Engineer: The target is a type II toxin-antitoxin system VapC family toxin from Microbacterium.

Target sequence: MILYVDASAVVPLVFDEPTSTRCRHLWDSASAFVSARATYVEVAAAIASAVRASRIDQTEADEARVLLDILWSDVSVVELDELLMLSAADCAREFRLRGYDAVHCASAISAAGVDAVSASGDRALLRAWLEVGLTVADVAE

Starting nanobody, numbered sequentially along its chain: QVQLQESGGGLVQPGGSLRLSCAASGTIFRSSIVGWYRQAPGKERELVASILGSGRTFYAESVEGRFTISRDNVKNTLYLQMNSLKPEDTAMYYCRDFWDSSWGQGTQVTVSS

The two are predicted to dock like this:
Amino acid sequence: MILYVDASAVVPLVFDEPTSTRCRHLWDSASAFVSARATYVEVAAAIASAVRASRIDQTEADEARVLLDILWSDVSVVELDELLMLSAADCAREFRLRGYDAVHCASAISAAGVDAVSASGDRALLRAWLEVGLTVADVAE
Amino acid sequence: QVQLQESGGGLVQPGGSLRLSCAASGTIFRSSIVGWYRQAPGKERELVASILGSGRTFYAESVEGRFTISRDNVKNTLYLQMNSLKPEDTAMYYCRDFWDSSWGQGTQVTVSS
């Protein structure tokens, strides 16, 4: 399968979260990976936030950044060009999504195919994806 | 938990070659992402090479073009072919299953005249 991931499906791969086991399984089950260009910075920000919250130390954060770069090397990236951002704006209005969720909604639609699964832990994003006919995986299940 | 056993290290002259092997004794590699680390005396452990389930590889800049990582899924074995070895490659070498936090004992590589 081709797996689209938002940041909530990638963060558990780079440091331990309650959803880590499911996210690792989904990743290992996929043959190809897709995400939006913004996902990289979203995950980097989550690592930094985890340090500030004392959930991980700086050594763990440095290792998480190395692992992010390795995983990212295997991701086909949806670029945030003008057409995609216009589509994301429509998704935000149609499905009442926050900006990053709207980008992931549009990005997953642009990457959609018969063998695609879109993974997230965000209920609003999962609902929007289901409404447009995508196959989804809820990593918070 | 994965039990990993590294082998193939040794003493070699500069410019020589070695092939490291890593077997998952008693278990198989569970992760689609596996790799090799090394630790020289007095230095931090560093990633040398990794291979993803897609077959894509990643190399540290210091070894690119000289080292080749490969994976035999039938034999459940990870390899590191090291060519054009330099004294700065002297280190203890470890394999790792990235979804497993455990480390093996490693295999020593020494590049010396």
């Amino acid at each position: 399968m081709i797996l689209y991931v938002d940041a909530s499906a990638v963060v558990p791969l780079v440091f331990d979260e309650p959803t880590s086991t499911r996210c690792r399984h989904l990743w290992d089950s996929a043959s190809a990976f897709v995400s939006a260009r913004a996902t990289y910075v979203e995950v980097a920000a989550a690592i930094a936030s985890a340090v500030r919250a004392s959930r991980i130390d700086q050594t763990e954060a440095d290792e998480a950044r190395v692992l992010l770069d390795i995983l990212w090397s295997d991701v086909s990236v949806v670029e945030l060009d003008e057409l995609l951002m216009l589509s994301a704006a429509d998704c935000a209005r149609e499905f009442r999504l926050r900006g990053y969720d709207a980008v992931h909604c549009a990005s997953a639609i642009s990457a959609a195919g018969v063998d695609a699964v879109s993974a997230s832990g965000d209920r609003a994003l999962l609902r929007a994806w289901l409404e447009v006919g995508l196959t989804v995986a809820d990593v918070a299940e | 938990q994965v039990q990993l056993q590294e082998s193939g290290g040794g003493l070699v002259q500069p410019g020589g070659s070695l092939r490291l092997s890593c077997a998952a004794s008693g278990t198989i590699f569970r992760s689609s992402i596996v790799g090799w680390y090394r630790q020289a005396p007095g230095k931090e452990r560093e990633l040398v090479a990794s291979i993803l389930g897609s077959g894509r590889t990643f190399y540290a800049e210091s070894v690119e073009g000289r080292f080749t990582i490969s994976r035999d899924n039938v034999k459940n074995t990870l390899y590191l072919q090291m060519n054009s070895l330099k004294p700065e490659d002297t280190a203890m070498y470890y394999c790792r299953d990235f979804w497993d936090s455990s480390w093996g004992q490693g295999t020593q590589v020494t590049v010396s005249s």

Analyst: All structures here are predicted, and every binding outcome is computed from them rather than measured.

Engineer: Does giving the binder asparagine in place of Arg30, arginine in place of Ser31 and proline in place of Ser32 help or hurt?

Analyst: It is predicted to hurt. Of these CDR1 residues, Arg30 has no steady contact, Ser31 grazes the target's Asp28, and Ser32 hydrogen-bonds to it. Proline cannot donate that bond and restricts the loop, which may explain the loss, but the candidate has no reliable pose to check. The starting sequence remains the working design.

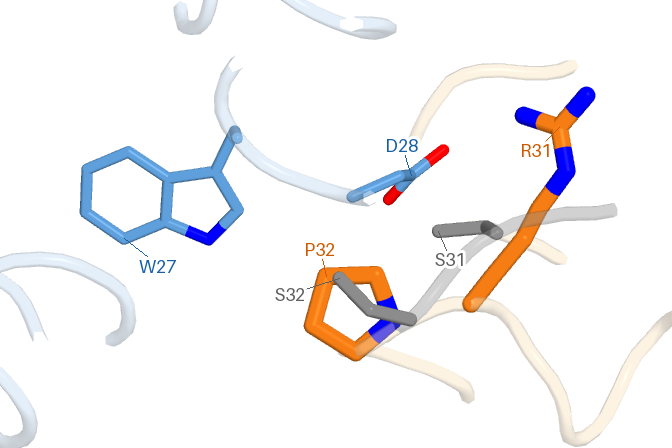
Proline in place of Ser32 and arginine in place of Ser31, with old side chains gray, new ones orange and target Trp27 and Asp28 blue. Only one of the repeated predictions is pictured each time, with dashes for its possible hydrogen bonds; the text counts only contacts that most of the models share.

Engineer: Imagine asparagine in place of Leu52 and tyrosine in place of Arg56. How would affinity compare?

Analyst: Predicted affinity is far lower. In CDR2, Leu52 rests against target Ile70 and Asp74, while Arg56 forms a salt bridge with that aspartate and a hydrogen bond to the backbone of target Ser73. The new contacts are uncertain, but the mutations remove both a hydrophobic side chain and a complementary charge.

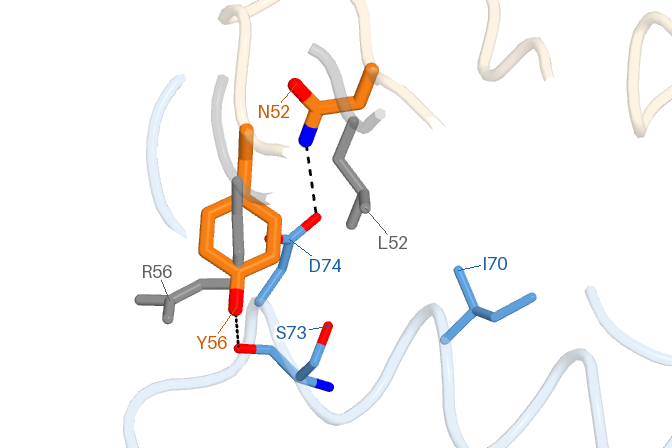
Tyrosine in place of Arg56 and asparagine in place of Leu52, beside target Ile70, Ser73 and Asp74.

Engineer: True or false: glutamine in place of Ser50, with valine in place of Leu52, would favor binding.

Analyst: False; the pair is predicted to disfavor it strongly. Ser50 in CDR2 only brushes target Ile70. Glutamine may crowd that spot, and the shorter valine may not reach the helix as leucine does, though the binder cannot be placed well enough to tell.

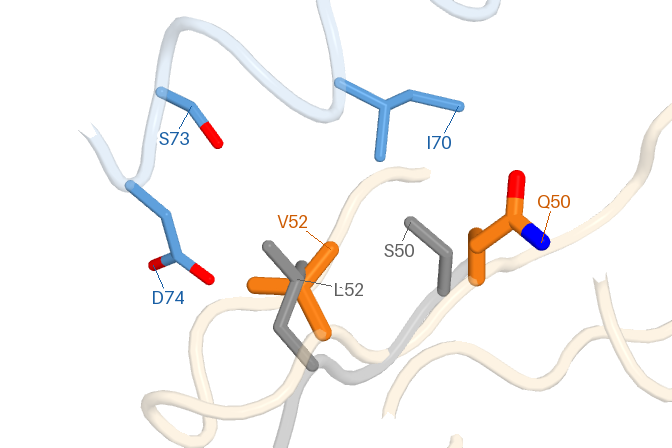
Valine in place of Leu52 and glutamine in place of Ser50, near target Ile70, Ser73 and Asp74.

Engineer: Does arginine in place of Ser54, with glutamine in place of Arg56, help or hurt?

Analyst: It hurts badly in the prediction. Both original residues engage target Asp74, Ser54 through a hydrogen bond. No dependable pose emerges, but moving the positive charge along CDR2 seems a poor substitute for a small hydroxyl and a charge in their original places.

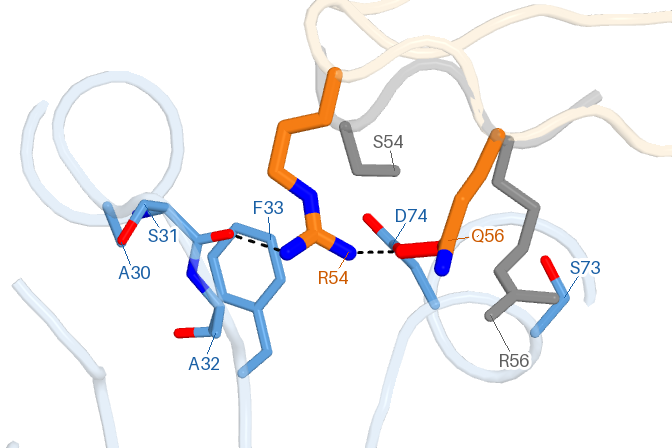
Arginine in place of Ser54 and glutamine in place of Arg56, with target Ser31, Phe33, Ser73 and Asp74.

Engineer: How would affinity compare with valine in place of Ser32 and histidine in place of Arg56?

Analyst: It is expected to be much lower. Valine lacks the hydroxyl that bonds to target Asp28, and histidine, shorter than arginine and mostly neutral, is unlikely to keep the salt bridge to target Asp74. Both sites may suffer, although the new arrangement is unresolved.

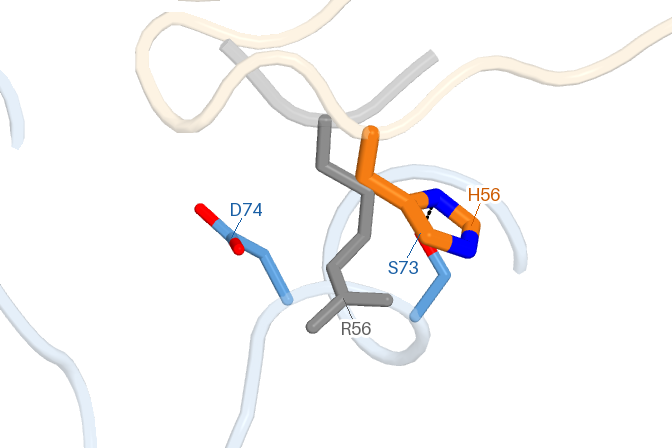
Histidine in place of Arg56, beside target Ser73 and Asp74.

Engineer: True or false: lysine in place of Leu52 and threonine in place of Phe98 would favor binding.

Analyst: False; modelled binding is far weaker. Phe98 in CDR3 covers target Leu67 and Ile70, sharing the latter with the binder's Leu52. Without a trustworthy pose, I can only infer that a charged residue and a small polar one suit this hydrophobic helix face poorly.

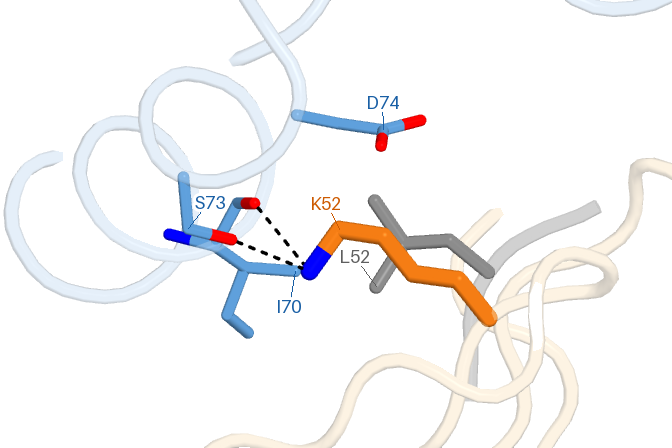
Lysine in place of Leu52, near target Ile70, Ser73 and Asp74.

Engineer: Do glutamine in place of Phe98 and arginine in place of Trp99 help or hurt?

Analyst: They are predicted to hurt greatly. Trp99 in CDR3 lies against target Leu13 and Arg24 and hydrogen-bonds to target Asp28. Where the replacements settle is unclear, but both aromatic rings are gone, and the new arginine could be repelled by the target's Arg24.

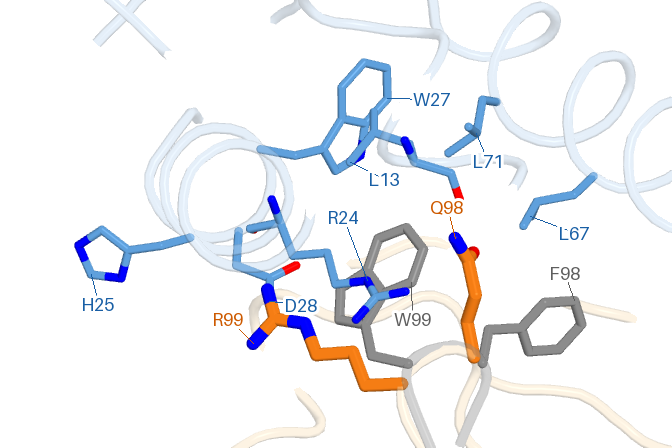
Arginine in place of Trp99 and glutamine in place of Phe98, laid onto the earlier pose with target Leu13, Arg24, Asp28 and Leu67.

Engineer: Imagine lysine in place of Ser32 and asparagine in place of Ser54. What happens to affinity?

Analyst: Computed affinity falls sharply. These serines bond to target Asp28 and Asp74, respectively. Their replacements could also bond to aspartate in principle, so extra length may be the problem, but there is no firm pose to confirm it.

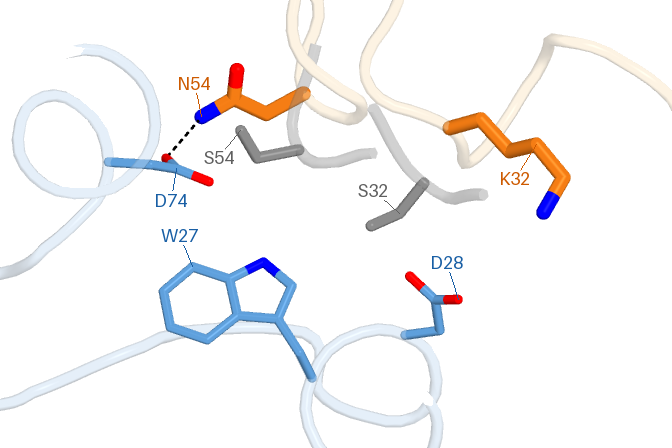
Lysine in place of Ser32 and asparagine in place of Ser54, with target Trp27, Asp28 and Asp74.

Engineer: True or false: threonine in place of Ser32, serine in place of Gly53 and leucine in place of Trp99 would favor binding.

Analyst: False; they are expected to weaken it greatly. Leucine loses tryptophan's broad ring and its bond to target Asp28, while threonine adds bulk near that same aspartate. Gly53 has no steady contact but may help CDR2 turn. The candidate's placement is uncertain, and these effects cannot be separated.

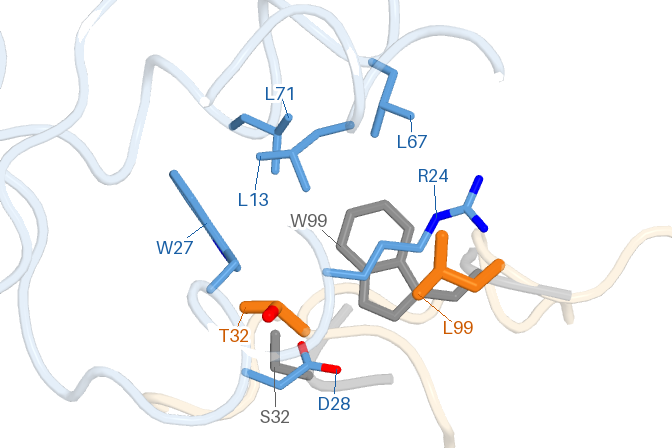
Leucine in place of Trp99 and threonine in place of Ser32, laid onto the earlier pose with target Leu13, Arg24, Trp27 and Asp28.

Engineer: Do lysine in place of Arg56 and asparagine in place of Phe58 help or hurt?

Analyst: They help, according to the prediction. Lys56 lies against target Ser73 and Asp74, without arginine's salt bridge or backbone bond. Nearby in CDR2, Asn58 trades phenylalanine's contact with target Ile70 for a hydrogen bond to target Ser73. The pair may fit this polar part of the helix better, and the salt bridge appears dispensable here. Both mutations enter the working design.

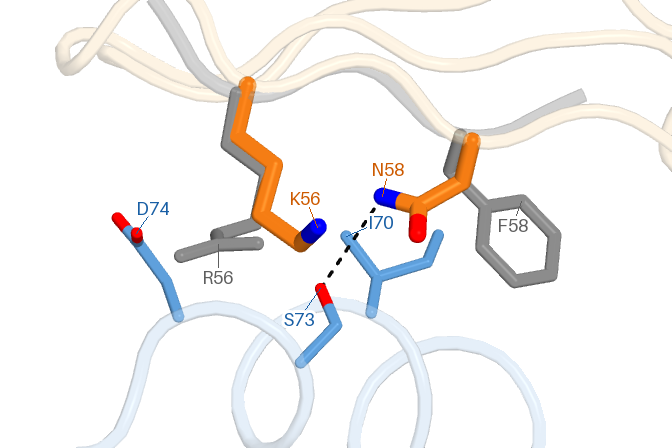
Lysine in place of Arg56 and asparagine in place of Phe58, beside target Ile70, Ser73 and Asp74.

Engineer: Imagine that working design with phenylalanine in place of Asn58 and phenylalanine in place of Trp99. How would affinity compare?

Analyst: It is predicted to be far lower, so neither mutation stays. Phenylalanine cannot supply Asn58's bond to target Ser73 or Trp99's to target Asp28. It also offers less surface than tryptophan to target Leu13, Arg24 and Trp27. Either mutation could be responsible, and the new contacts are unresolved.

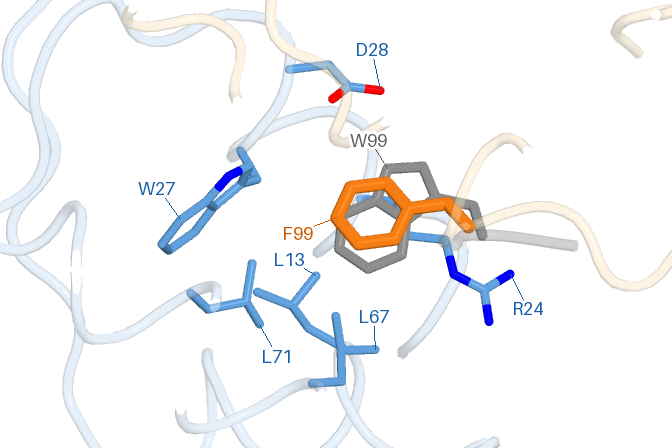
Phenylalanine in place of Trp99, among target Leu13, Arg24, Trp27 and Asp28.

Engineer: True or false: threonine in place of Ser54 and leucine in place of Phe98 would favor binding.

Analyst: True, as modelled. Thr54 keeps the hydrogen bond to target Asp74 and adds packing against it, plausibly through its extra methyl group. Leu98 still touches target Leu67 but loses target Ile70. Meanwhile, the binder's Trp99 switches its hydrogen bond from target Asp28 to the backbone of target Leu13. Neither mutation can be credited alone, and both carry forward.

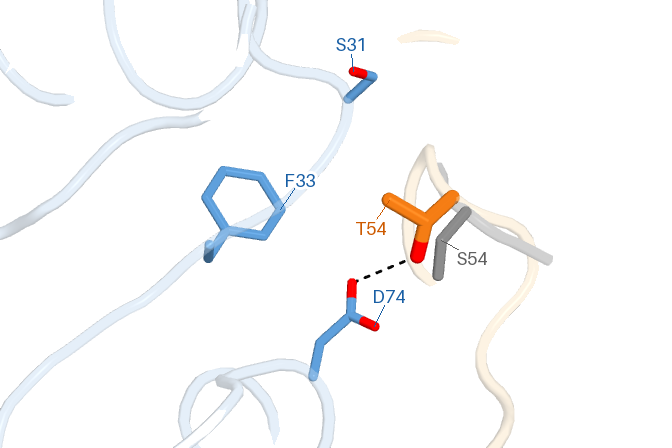
Threonine in place of Ser54, with target Ser31, Phe33 and Asp74.

Engineer: Do glycine in place of Arg30 and phenylalanine in place of Leu98 help or hurt?

Analyst: They are predicted to help. The restored Phe98 spans target Leu67 and Ile70 again, Thr54 now reaches target Phe33, and Trp99's bond returns to target Asp28. Fuller coverage of the helix is a plausible reason. Binder position 30 has no steady contact before or after, although glycine could alter the loop's shape. The working design takes both.

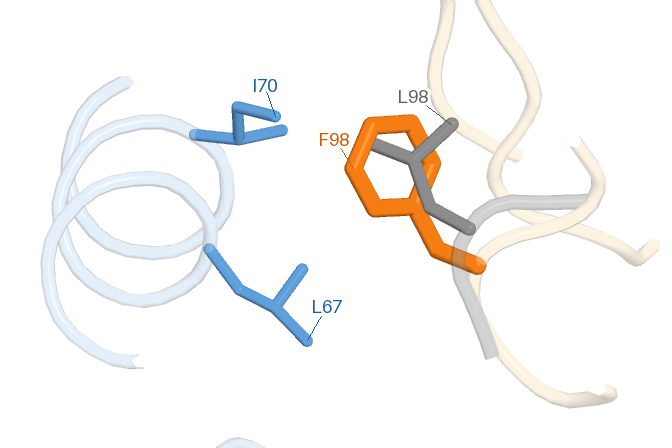
Phenylalanine in place of Leu98, beside target Leu67 and Ile70.

Engineer: How would affinity compare with isoleucine in place of Phe29, valine in place of Ile33 and asparagine in place of Ser101?

Analyst: Computed affinity is higher. In CDR1, Ile33 rests on target Leu71, whereas the smaller Val33 only skims target Leu67, Ile70 and Leu71. The binder's Trp99 now reaches that Leu71, and its framework Leu47 meets target Val66, so trimming may let other residues settle closer. Positions 29 and 101 stay out of steady contact, leaving their roles unexplained. All three mutations are kept.

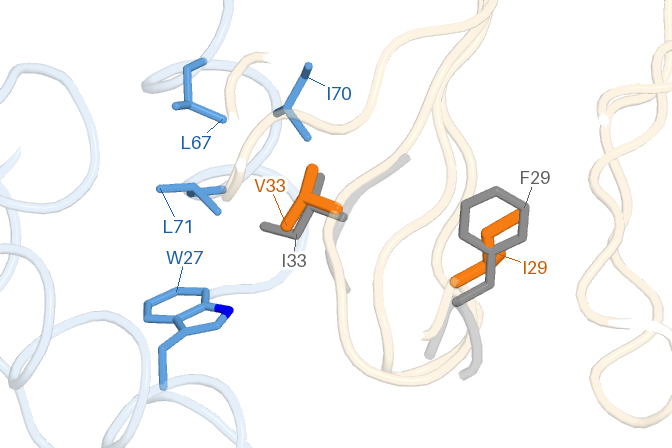
Valine in place of Ile33 and isoleucine in place of Phe29, with target Trp27, Leu67, Ile70 and Leu71.

Engineer: True or false: tyrosine in place of Val33, leucine in place of Phe98 and glutamine in place of Trp99 would favor binding.

Analyst: False; predicted binding is much weaker, and the working design stands. Glutamine is unlikely to match Trp99's spread across target Leu13, Arg24, Trp27, Leu67 and Leu71, and tyrosine may crowd the helix. Leu98 appears in an earlier improved candidate, so the other mutations are likelier causes, though no reliable pose settles it.

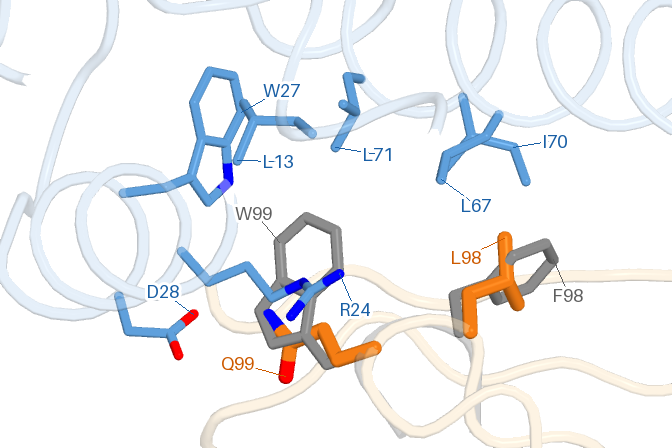
Glutamine in place of Trp99 and leucine in place of Phe98, laid onto the earlier pose with target Leu13, Trp27, Asp28, Leu67 and Ile70.

Engineer: Which design comes out best overall?

Analyst: The working design carrying Ile29, Gly30, Val33, Thr54, Lys56, Asn58 and Asn101. It has a confidently modelled interface and is predicted to bind far better than the start.

Final sequence: QVQLQESGGGLVQPGGSLRLSCAASGTIIGSSVVGWYRQAPGKERELVASILGTGKTNYAESVEGRFTISRDNVKNTLYLQMNSLKPEDTAMYYCRDFWDNSWGQGTQVTVSS

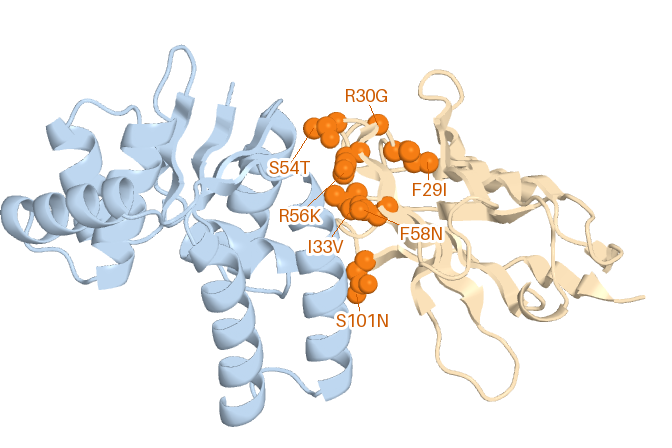
The whole final complex, with the target pale blue, the binder pale orange and side chains that differ from the start as orange spheres.

Engineer: What does this target want from a binder?

Analyst: The predictions favor hydrophobic cover for the target helix bearing Val66, Leu67, Ile70 and Leu71, supplied by the binder's Leu47, Leu52 and Phe98, with small residues at 33 and 50. Leucine can also serve at 98. Tryptophan at 99 combines broad packing with a hydrogen bond to target Asp28, and every candidate replacing it fares far worse, though always alongside other mutations.

Around that core, they favor precisely sized polar groups: serine at 32, a small hydroxyl side chain at 54 for target Asp74, and lysine at 56 paired with asparagine at 58 near target Ser73. The binder's Arg96 adds a salt bridge to target Glu63. They argue against combinations that shrink Leu52 or make it polar, make position 98 polar, or put long or bulky side chains at 32, 33, 50 or 54, even when a positive charge looks suited to a nearby aspartate.